Nanobody substitutions against the prophage CP4-57 regulatory protein AlpA

The nanobody covered a patch of prophage CP4-57 regulatory protein (AlpA) where helices met loops and nonpolar side chains lay among charged ones. All structures here were modeled, and every verdict on binding was a computed prediction, not a measurement.

Target sequence: MGAHEIRERLGGVSRQRAYQITSRPDFPPPVANLAQGKIWHAKDVEAWMIAHDRPLTDTRPLPR

Starting nanobody: QVQLVESGGGLVQAGGSLRLSCAASGSISSISDMGWYRQAPGKERELVAAISMRVDVTYYADSVKGRFTISRDNAKNTVYLQMNSLKPEDTAVYYCAARLGYLSGRYWGQGTQVTVSS

The predicted pose of the binder on its target:
Amino acid sequence: MGAHEIRERLGGVSRQRAYQITSRPDFPPPVANLAQGKIWHAKDVEAWMIAHDRPLTDTRPLPR
Amino acid sequence: QVQLVESGGGLVQAGGSLRLSCAASGSISSISDMGWYRQAPGKERELVAAISMRVDVTYYADSVKGRFTISRDNAKNTVYLQMNSLKPEDTAVYYCAARLGYLSGRYWGQGTQVTVSS
């Protein structure tokens, strides 16, 4: 699955928010890096999502 | 908006088995995933097992792999934790948890005590 599919799974988040998530050191590595972008195994991404509390809050929270 | 009711905890001898149940009610169609956490005295709450409500994906902590099985019954909106080959180290309060999306906070049950005697 690509970045667009990941954004949909997260409830339609922005490209920037999805980039922050997929750039975390503990996020699954991509299986391919194509001209159109990185590709991940869907099972790895789903397993990561169910194993993490609020994927964007593994760092210090920012005021909103 | 989501209520979680746990059952199945108790006292069991080492090597024994227990099956925990968690029934969900309320706004359950929006649940993305459910799971079991545990907290032993003096320890932080830890994730034990999780299951997606959207796709066929499960997660297990390394300490329980091969011994515990998480499953779900879509008809009853219930998840189960089958705990086999129990060890004294598994003694904890077990909590059911659910989310309405991967970015939301979790709803928690009240917890059920599991005690494994040697």

Numbering runs sequentially along each chain, not by an antibody scheme. Initially, the binder's Asp33 in CDR1 and Ala50 and Tyr59 in CDR2 gathered around target Ile50, while CDR3 reached target Leu10, Met49 and Asp53. Each trial altered the best design so far and was compared with it.

Trial 1, p.Ala50Phe/p.Tyr102Ile, scored below the starting design and was dropped. Binder Ala50 had rested against target Ile50, while Tyr102 in CDR3 had hydrogen-bonded to target Glu46 and leaned on Met49 and Ile50. The variant could not be placed reliably. Crowding by phenylalanine or loss of the tyrosine hydroxyl might have been responsible.

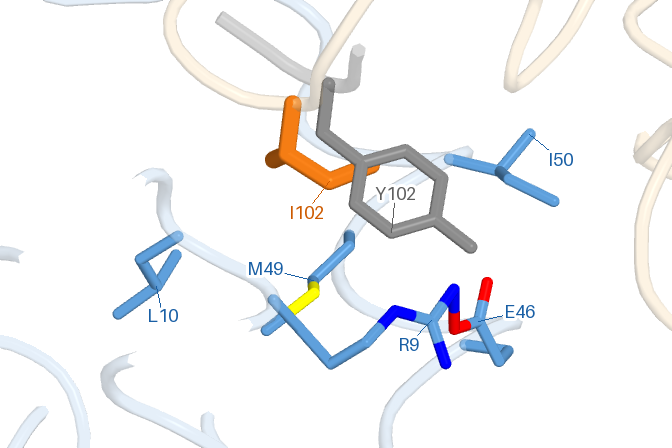
The p.Tyr102Ile site near target Glu46, Met49 and Ile50, with the old side chain gray, the new one orange and target residues blue. In every panel, a dashed line is a polar contact in that particular model; only those that persist from model to model count as bonds in the text.

Trial 2, p.Ala50Met/p.Leu103Thr/p.Gly105Ser, was predicted to be harmful, so the starting design stayed. In CDR3, Leu103 had lain against target Leu10 and Leu56, and Gly105 had only grazed target Arg54. No dependable binding arrangement emerged. A smaller, polar threonine plausibly suited those leucines less well, though the other substitutions may have contributed.

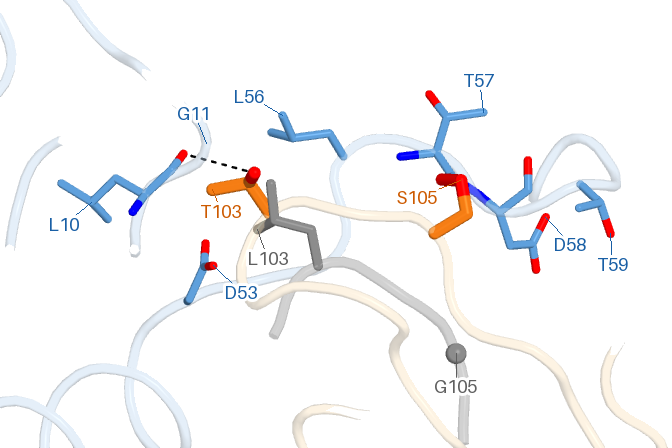
The p.Leu103Thr/p.Gly105Ser sites with target Leu10, Asp53 and Leu56.

Trial 3, p.Ala50Arg/p.Gly101Ala, came out ahead in the prediction and became the best design so far. Arg50 kept alanine's contact with target Ile50, and added hydrogen bonds to the target backbone at Ile50 and His52 and a salt bridge with Asp53. Arginine's long stem and charged tip seemed well matched to a nonpolar residue near an acidic one. Ala101 in CDR3 brushed target residues 8 to 11, where glycine had made no steady contact.

The binder also shifted. Its CDR2 Arg54 settled against target Glu46 and Arg9, despite sharing the latter's charge. Framework Leu47 left target Ala51, and Tyr102 gave up target Glu46 and Ile50. The gain could not be assigned to either substitution alone.

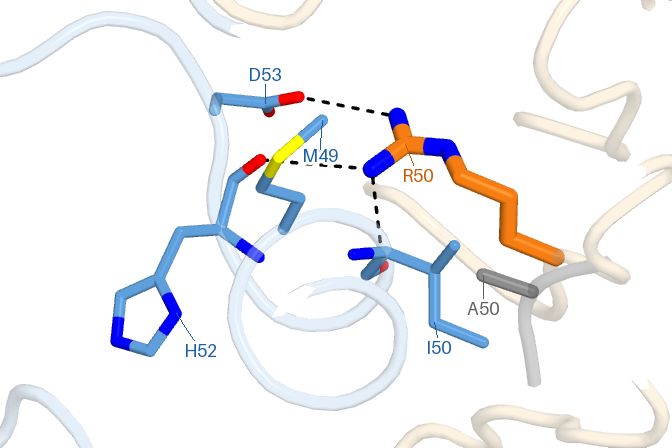
The p.Ala50Arg site with target Ile50, His52 and Asp53.

Trial 4, p.Ser32Gln/p.Ser52His/p.Leu103Val, brought a large predicted loss and was discarded. Ser32 in CDR1 had skimmed target Arg9, and Ser52 in CDR2 had skimmed Glu46 and Ile50. Binder Leu103 had shared a backbone hydrogen bond with target Leu10 and contacted Pro55. The variant's placement was uncertain, perhaps because larger residues did not fit where the serines had been, or because valine fell short.

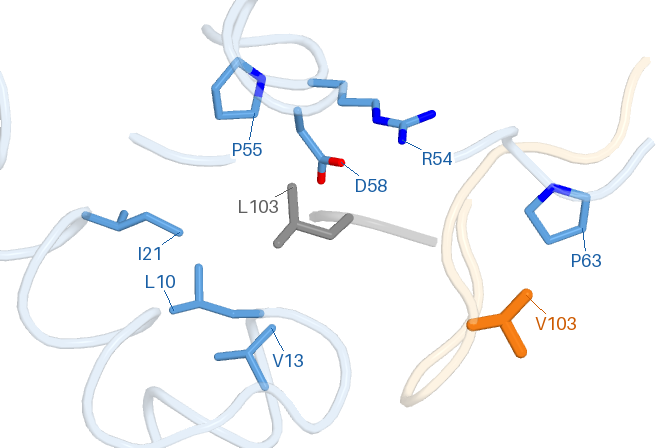
The p.Leu103Val site, overlaid on the earlier design's pose, with target Leu10 and Pro55.

Trial 5, p.Ile51Leu/p.Tyr102Lys/p.Gly105Pro, gave a large predicted gain, and all three substitutions were carried forward. Lys102 kept tyrosine's backbone hydrogen bond with target Arg9 and its contacts with Leu10, Trp48 and Met49. It exchanged side-chain packing with target His52, Asp53 and Pro55 for Leu56, and hydrogen-bonded to the backbone of Met49 and His52 instead of Asp53. Lysine could plausibly lay its carbon chain along nonpolar residues while offering its amino group to backbone carbonyls.

Leu51 in CDR2 gained only a glancing contact with target Ile50. Pro105 lost glycine's faint contacts with target Leu62 and Pro63, but may have stiffened CDR3. Elsewhere, binder Ser32 closed on target Arg9, Asp33 formed a salt bridge with it, and Ser52 hydrogen-bonded to target Glu46. Binder Val57 lost target Ala47, and Arg99 lost its bond to the target His52 backbone.

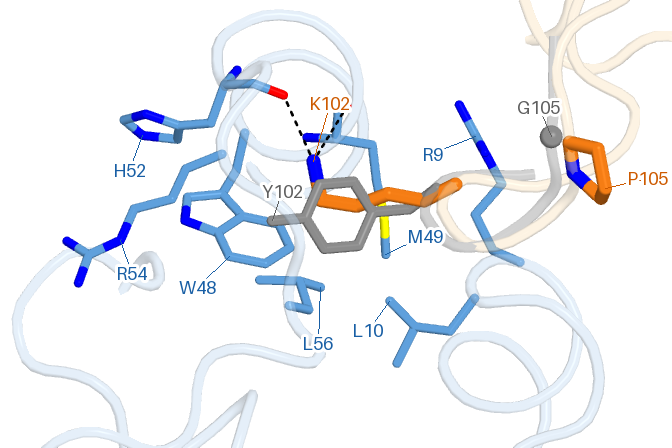
The p.Tyr102Lys/p.Gly105Pro sites with target Arg9, Leu10, Trp48, Met49, His52 and Leu56.

Trial 6, p.Arg50Tyr/p.Leu103Phe, was predicted to destabilize the complex severely and was not kept. Tyrosine could not reproduce the salt bridge from Arg50 to target Asp53, and phenylalanine put a rigid ring where Leu103 had fitted against target Leu10 and Leu56. Without a trustworthy model, either explanation remained possible.

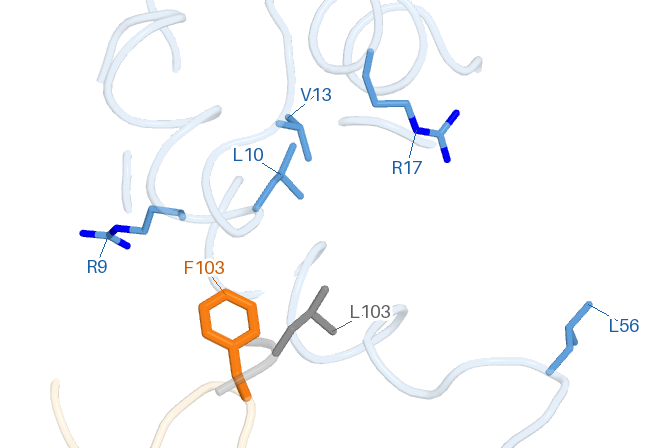
The p.Leu103Phe site with target Leu10, Val13 and Leu56.

Trial 7, p.Arg50Ser/p.Arg54Pro, scored far below the best design so far and was set aside. Serine lacked the reach and charge that had linked binder Arg50 to target Asp53. Proline replaced the side chain lying against target Arg9 and Glu46, and might have distorted CDR2. The modeling found no convincing fit.

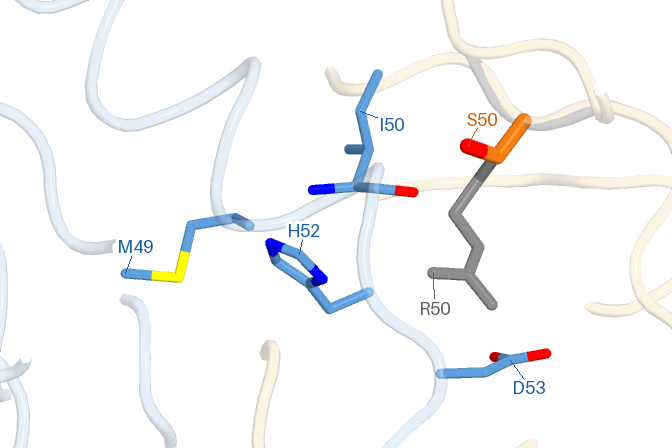
The p.Arg50Ser site, overlaid on the earlier design's pose, with target Ile50 and Asp53.

Trial 8, p.Arg54Asp/p.Arg99Tyr, came out far behind in the prediction and was abandoned. Both binder arginines had been close to target Arg9, so removing them might have eased repulsion. However, Arg54 had also contacted target Glu46, which aspartate could repel, and Arg99 in CDR3 had hydrogen-bonded to the target Met49 backbone. The variant's position was unresolved.

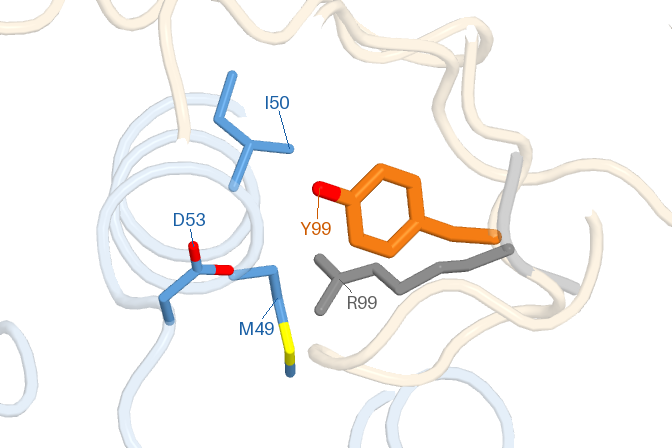
The p.Arg99Tyr site, overlaid on the earlier design's pose, with target Met49, Ile50 and Asp53.

Trial 9, p.Arg50Ala/p.Ala101Ser, was predicted to be very harmful and went no further. Alanine could supply neither arginine's hydrogen bond to the target Ile50 backbone nor its salt bridge to Asp53. Binder Ala101 had made only slight contacts, so losing arginine seemed the likelier cause, although no reliable model supported that reading.

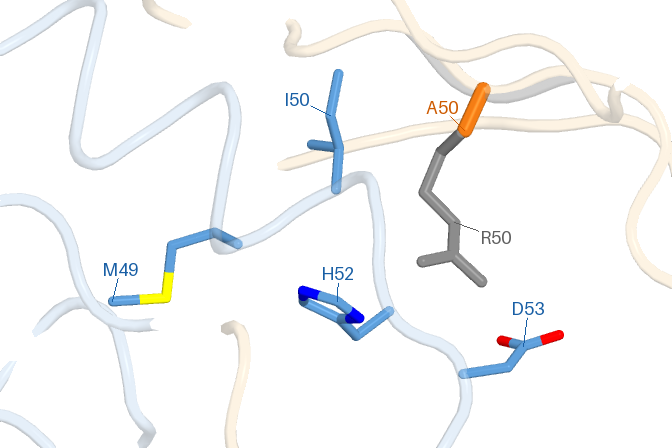
The p.Arg50Ala site, overlaid on the earlier design's pose, with target Ile50 and Asp53.

Trial 10, p.Ser52Thr/p.Leu103Ile, produced a steep predicted loss and was rejected. Ser52 had hydrogen-bonded to target Glu46 beside Ile50, and Leu103 had bonded to the target Leu10 backbone. Both replacements preserved side-chain chemistry but branched next to the backbone, which may have been awkward in close quarters. The variant had no well-defined placement.

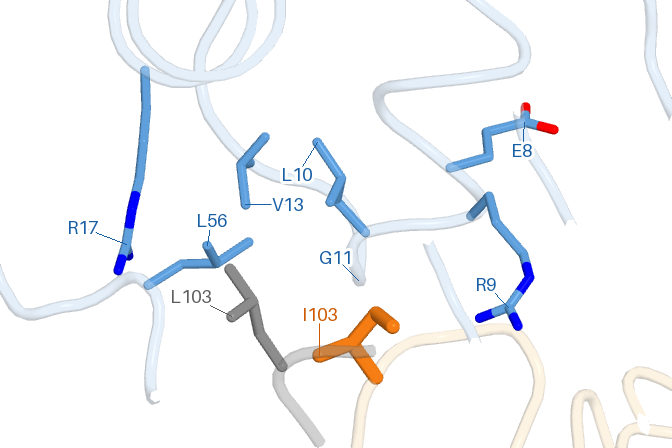
The p.Leu103Ile site, overlaid on the earlier design's pose, with target Leu10 and Leu56.

Trial 11, p.Tyr59Val/p.Lys102Arg, also scored far below the best design so far, which stayed in place. Valine removed the ring that had covered target Ile50 and Ala51. Arginine preserved lysine's charge, but its broader tip may have fitted poorly among target Leu10, Trp48 and Met49. The model was too uncertain to show new contacts.

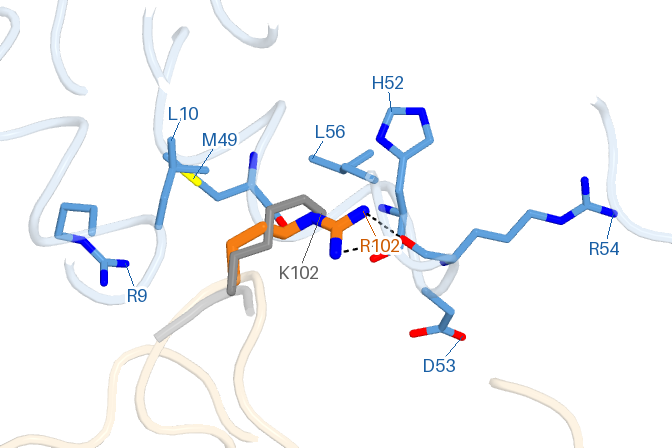
The p.Lys102Arg site with target Leu10, Met49, His52 and Leu56.

Trial 12, p.Arg50Ala/p.Lys102Tyr, was predicted to destabilize the complex greatly and was not adopted. With these two starting residues restored, the binder took up a shifted position. Ala50 still touched target Ile50 but lacked arginine's hydrogen bond and salt bridge. Tyr102 kept the backbone bond with target Arg9 and much of the nonpolar contact, but lost Leu56 and lysine's bonds to the Met49 and His52 backbone.

Binder Ser32 and Asp33 also let go of target Arg9, and Ser52 no longer nestled against Glu46. A new contact between framework Tyr95 and target Pro63 evidently did not compensate. This suggested that nonpolar contact at the two positions was worth less without the accompanying polar bonds.

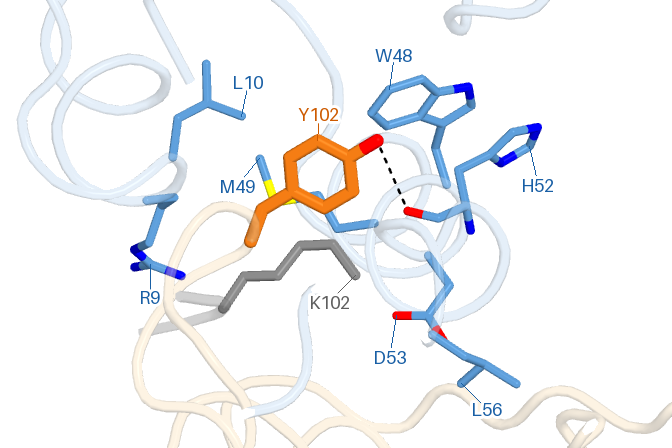
The p.Lys102Tyr site with target Arg9, Trp48, Met49, His52 and Leu56.

Trial 13, p.Asp33Leu/p.Ser52Lys, fell far behind in the prediction and was discarded. Leucine could not retain the salt bridge from Asp33 to target Arg9. Lysine might have paired with target Glu46, but was perhaps too long for the space Ser52 had occupied. No credible arrangement was found.

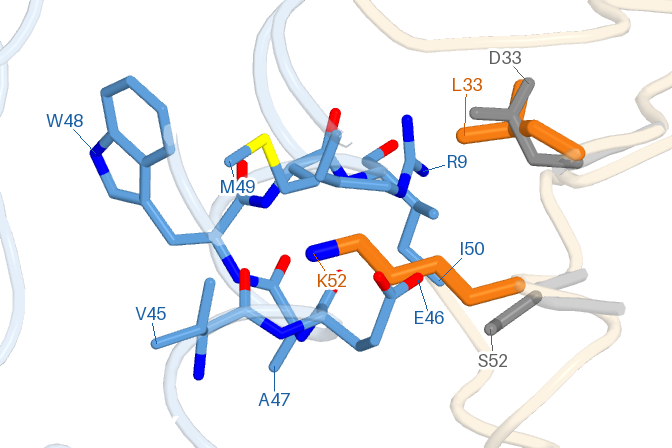
The p.Asp33Leu/p.Ser52Lys sites, overlaid on the earlier design's pose, with target Arg9, Glu46 and Ile50.

Trial 14, p.Val57Ala/p.Thr58Pro, led to a large predicted loss and was dropped. In CDR2, Val57 had lain against target Lys43, Glu46 and Ile50, while Thr58 had merely brushed Ile50. Alanine offered less surface and proline may have disturbed the backbone, but the variant could not be positioned with confidence.

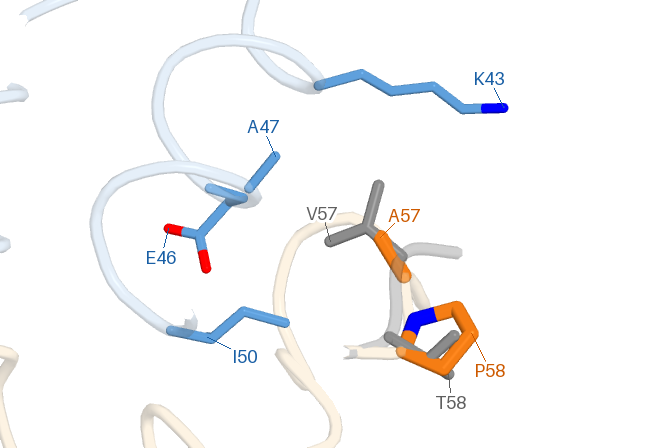
The p.Val57Ala/p.Thr58Pro sites, overlaid on the earlier design's pose, with target Lys43, Glu46 and Ile50.

Trial 15, p.Ile28Thr/p.Arg106Lys, was predicted to be helpful and became the best design so far. Position 28 in CDR1 made no steady target contact before or after, and Lys106 in CDR3 kept arginine's salt bridge with target Asp53. The contacts did not explain the gain.

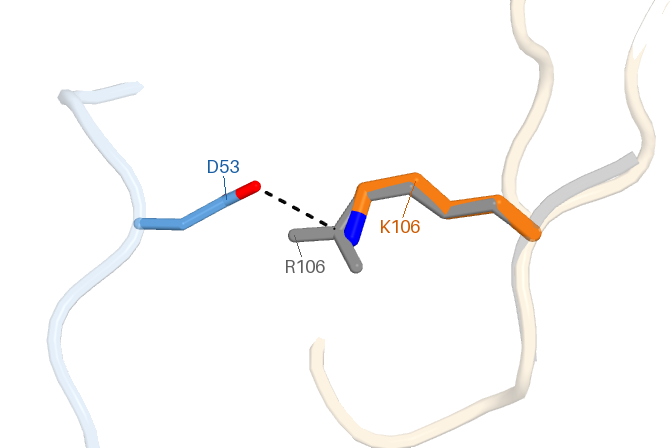
The p.Arg106Lys site with target Asp53.

Trial 16, p.Ser32Gln/p.Asp33Trp/p.Tyr59Phe, scored far below that design and was not retained. The first two substitutions added bulk beside target Arg9 and removed the acid that had paired with it. Binder Tyr59 had by then formed a hydrogen bond with target His52, probably through the hydroxyl that phenylalanine lacks. No reliable placement emerged to distinguish these effects.

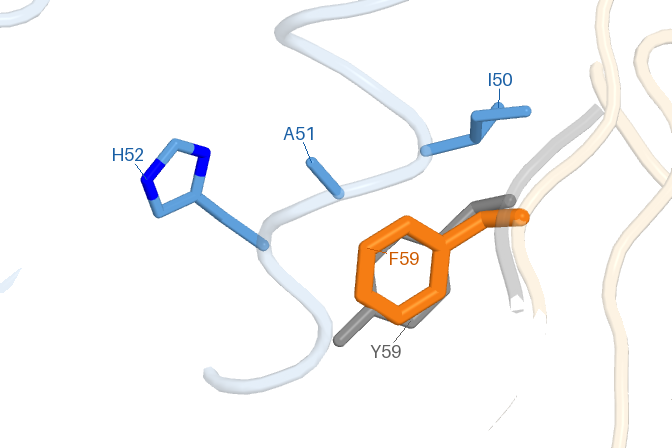
The p.Tyr59Phe site with target Ile50, Ala51 and His52.

The best design overall came from trial 15 and carried p.Ile28Thr/p.Ala50Arg/p.Ile51Leu/p.Gly101Ala/p.Tyr102Lys/p.Gly105Pro/p.Arg106Lys. It came out far ahead of the start in the prediction, with a moderately confident modeled interface.

Final nanobody: QVQLVESGGGLVQAGGSLRLSCAASGSTSSISDMGWYRQAPGKERELVARLSMRVDVTYYADSVKGRFTISRDNAKNTVYLQMNSLKPEDTAVYYCAARLAKLSPKYWGQGTQVTVSS

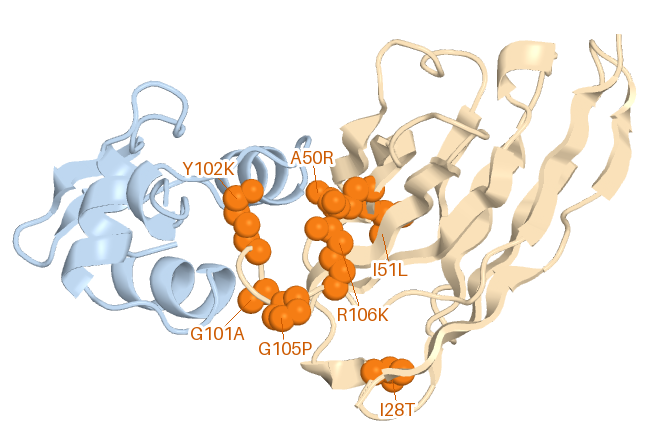
The whole final complex, with the target pale blue, the binder pale orange and side chains differing from the start as orange spheres.

The predictions favored a binder that surrounded target Ile50 and offered positive charge to target Asp53. Binder Arg50 did both. Arg99 and Lys106 also formed salt bridges with Asp53, and framework Tyr37 hydrogen-bonded to it. In CDR3, the favored residues were a slender lysine at 102, against target Leu10, Trp48 and Met49, and leucine at 103, against target Leu10 and Leu56, with their backbones bonded to target Arg9 and Leu10 respectively. Around these, the models favored an acid at binder position 33 for target Arg9, a small serine at 52 for Glu46, valines at 55 and 57 against Lys43 and Glu46, and tyrosine at 59 for Ile50, Ala51 and His52.

The predictions argued against giving up Arg50 or Asp33, enlarging Ser32 or Ser52, replacing Leu103 even with a close relative, or putting proline at CDR2 positions 54 or 58. Because every trial combined substitutions, these preferences remained inferences rather than isolated effects.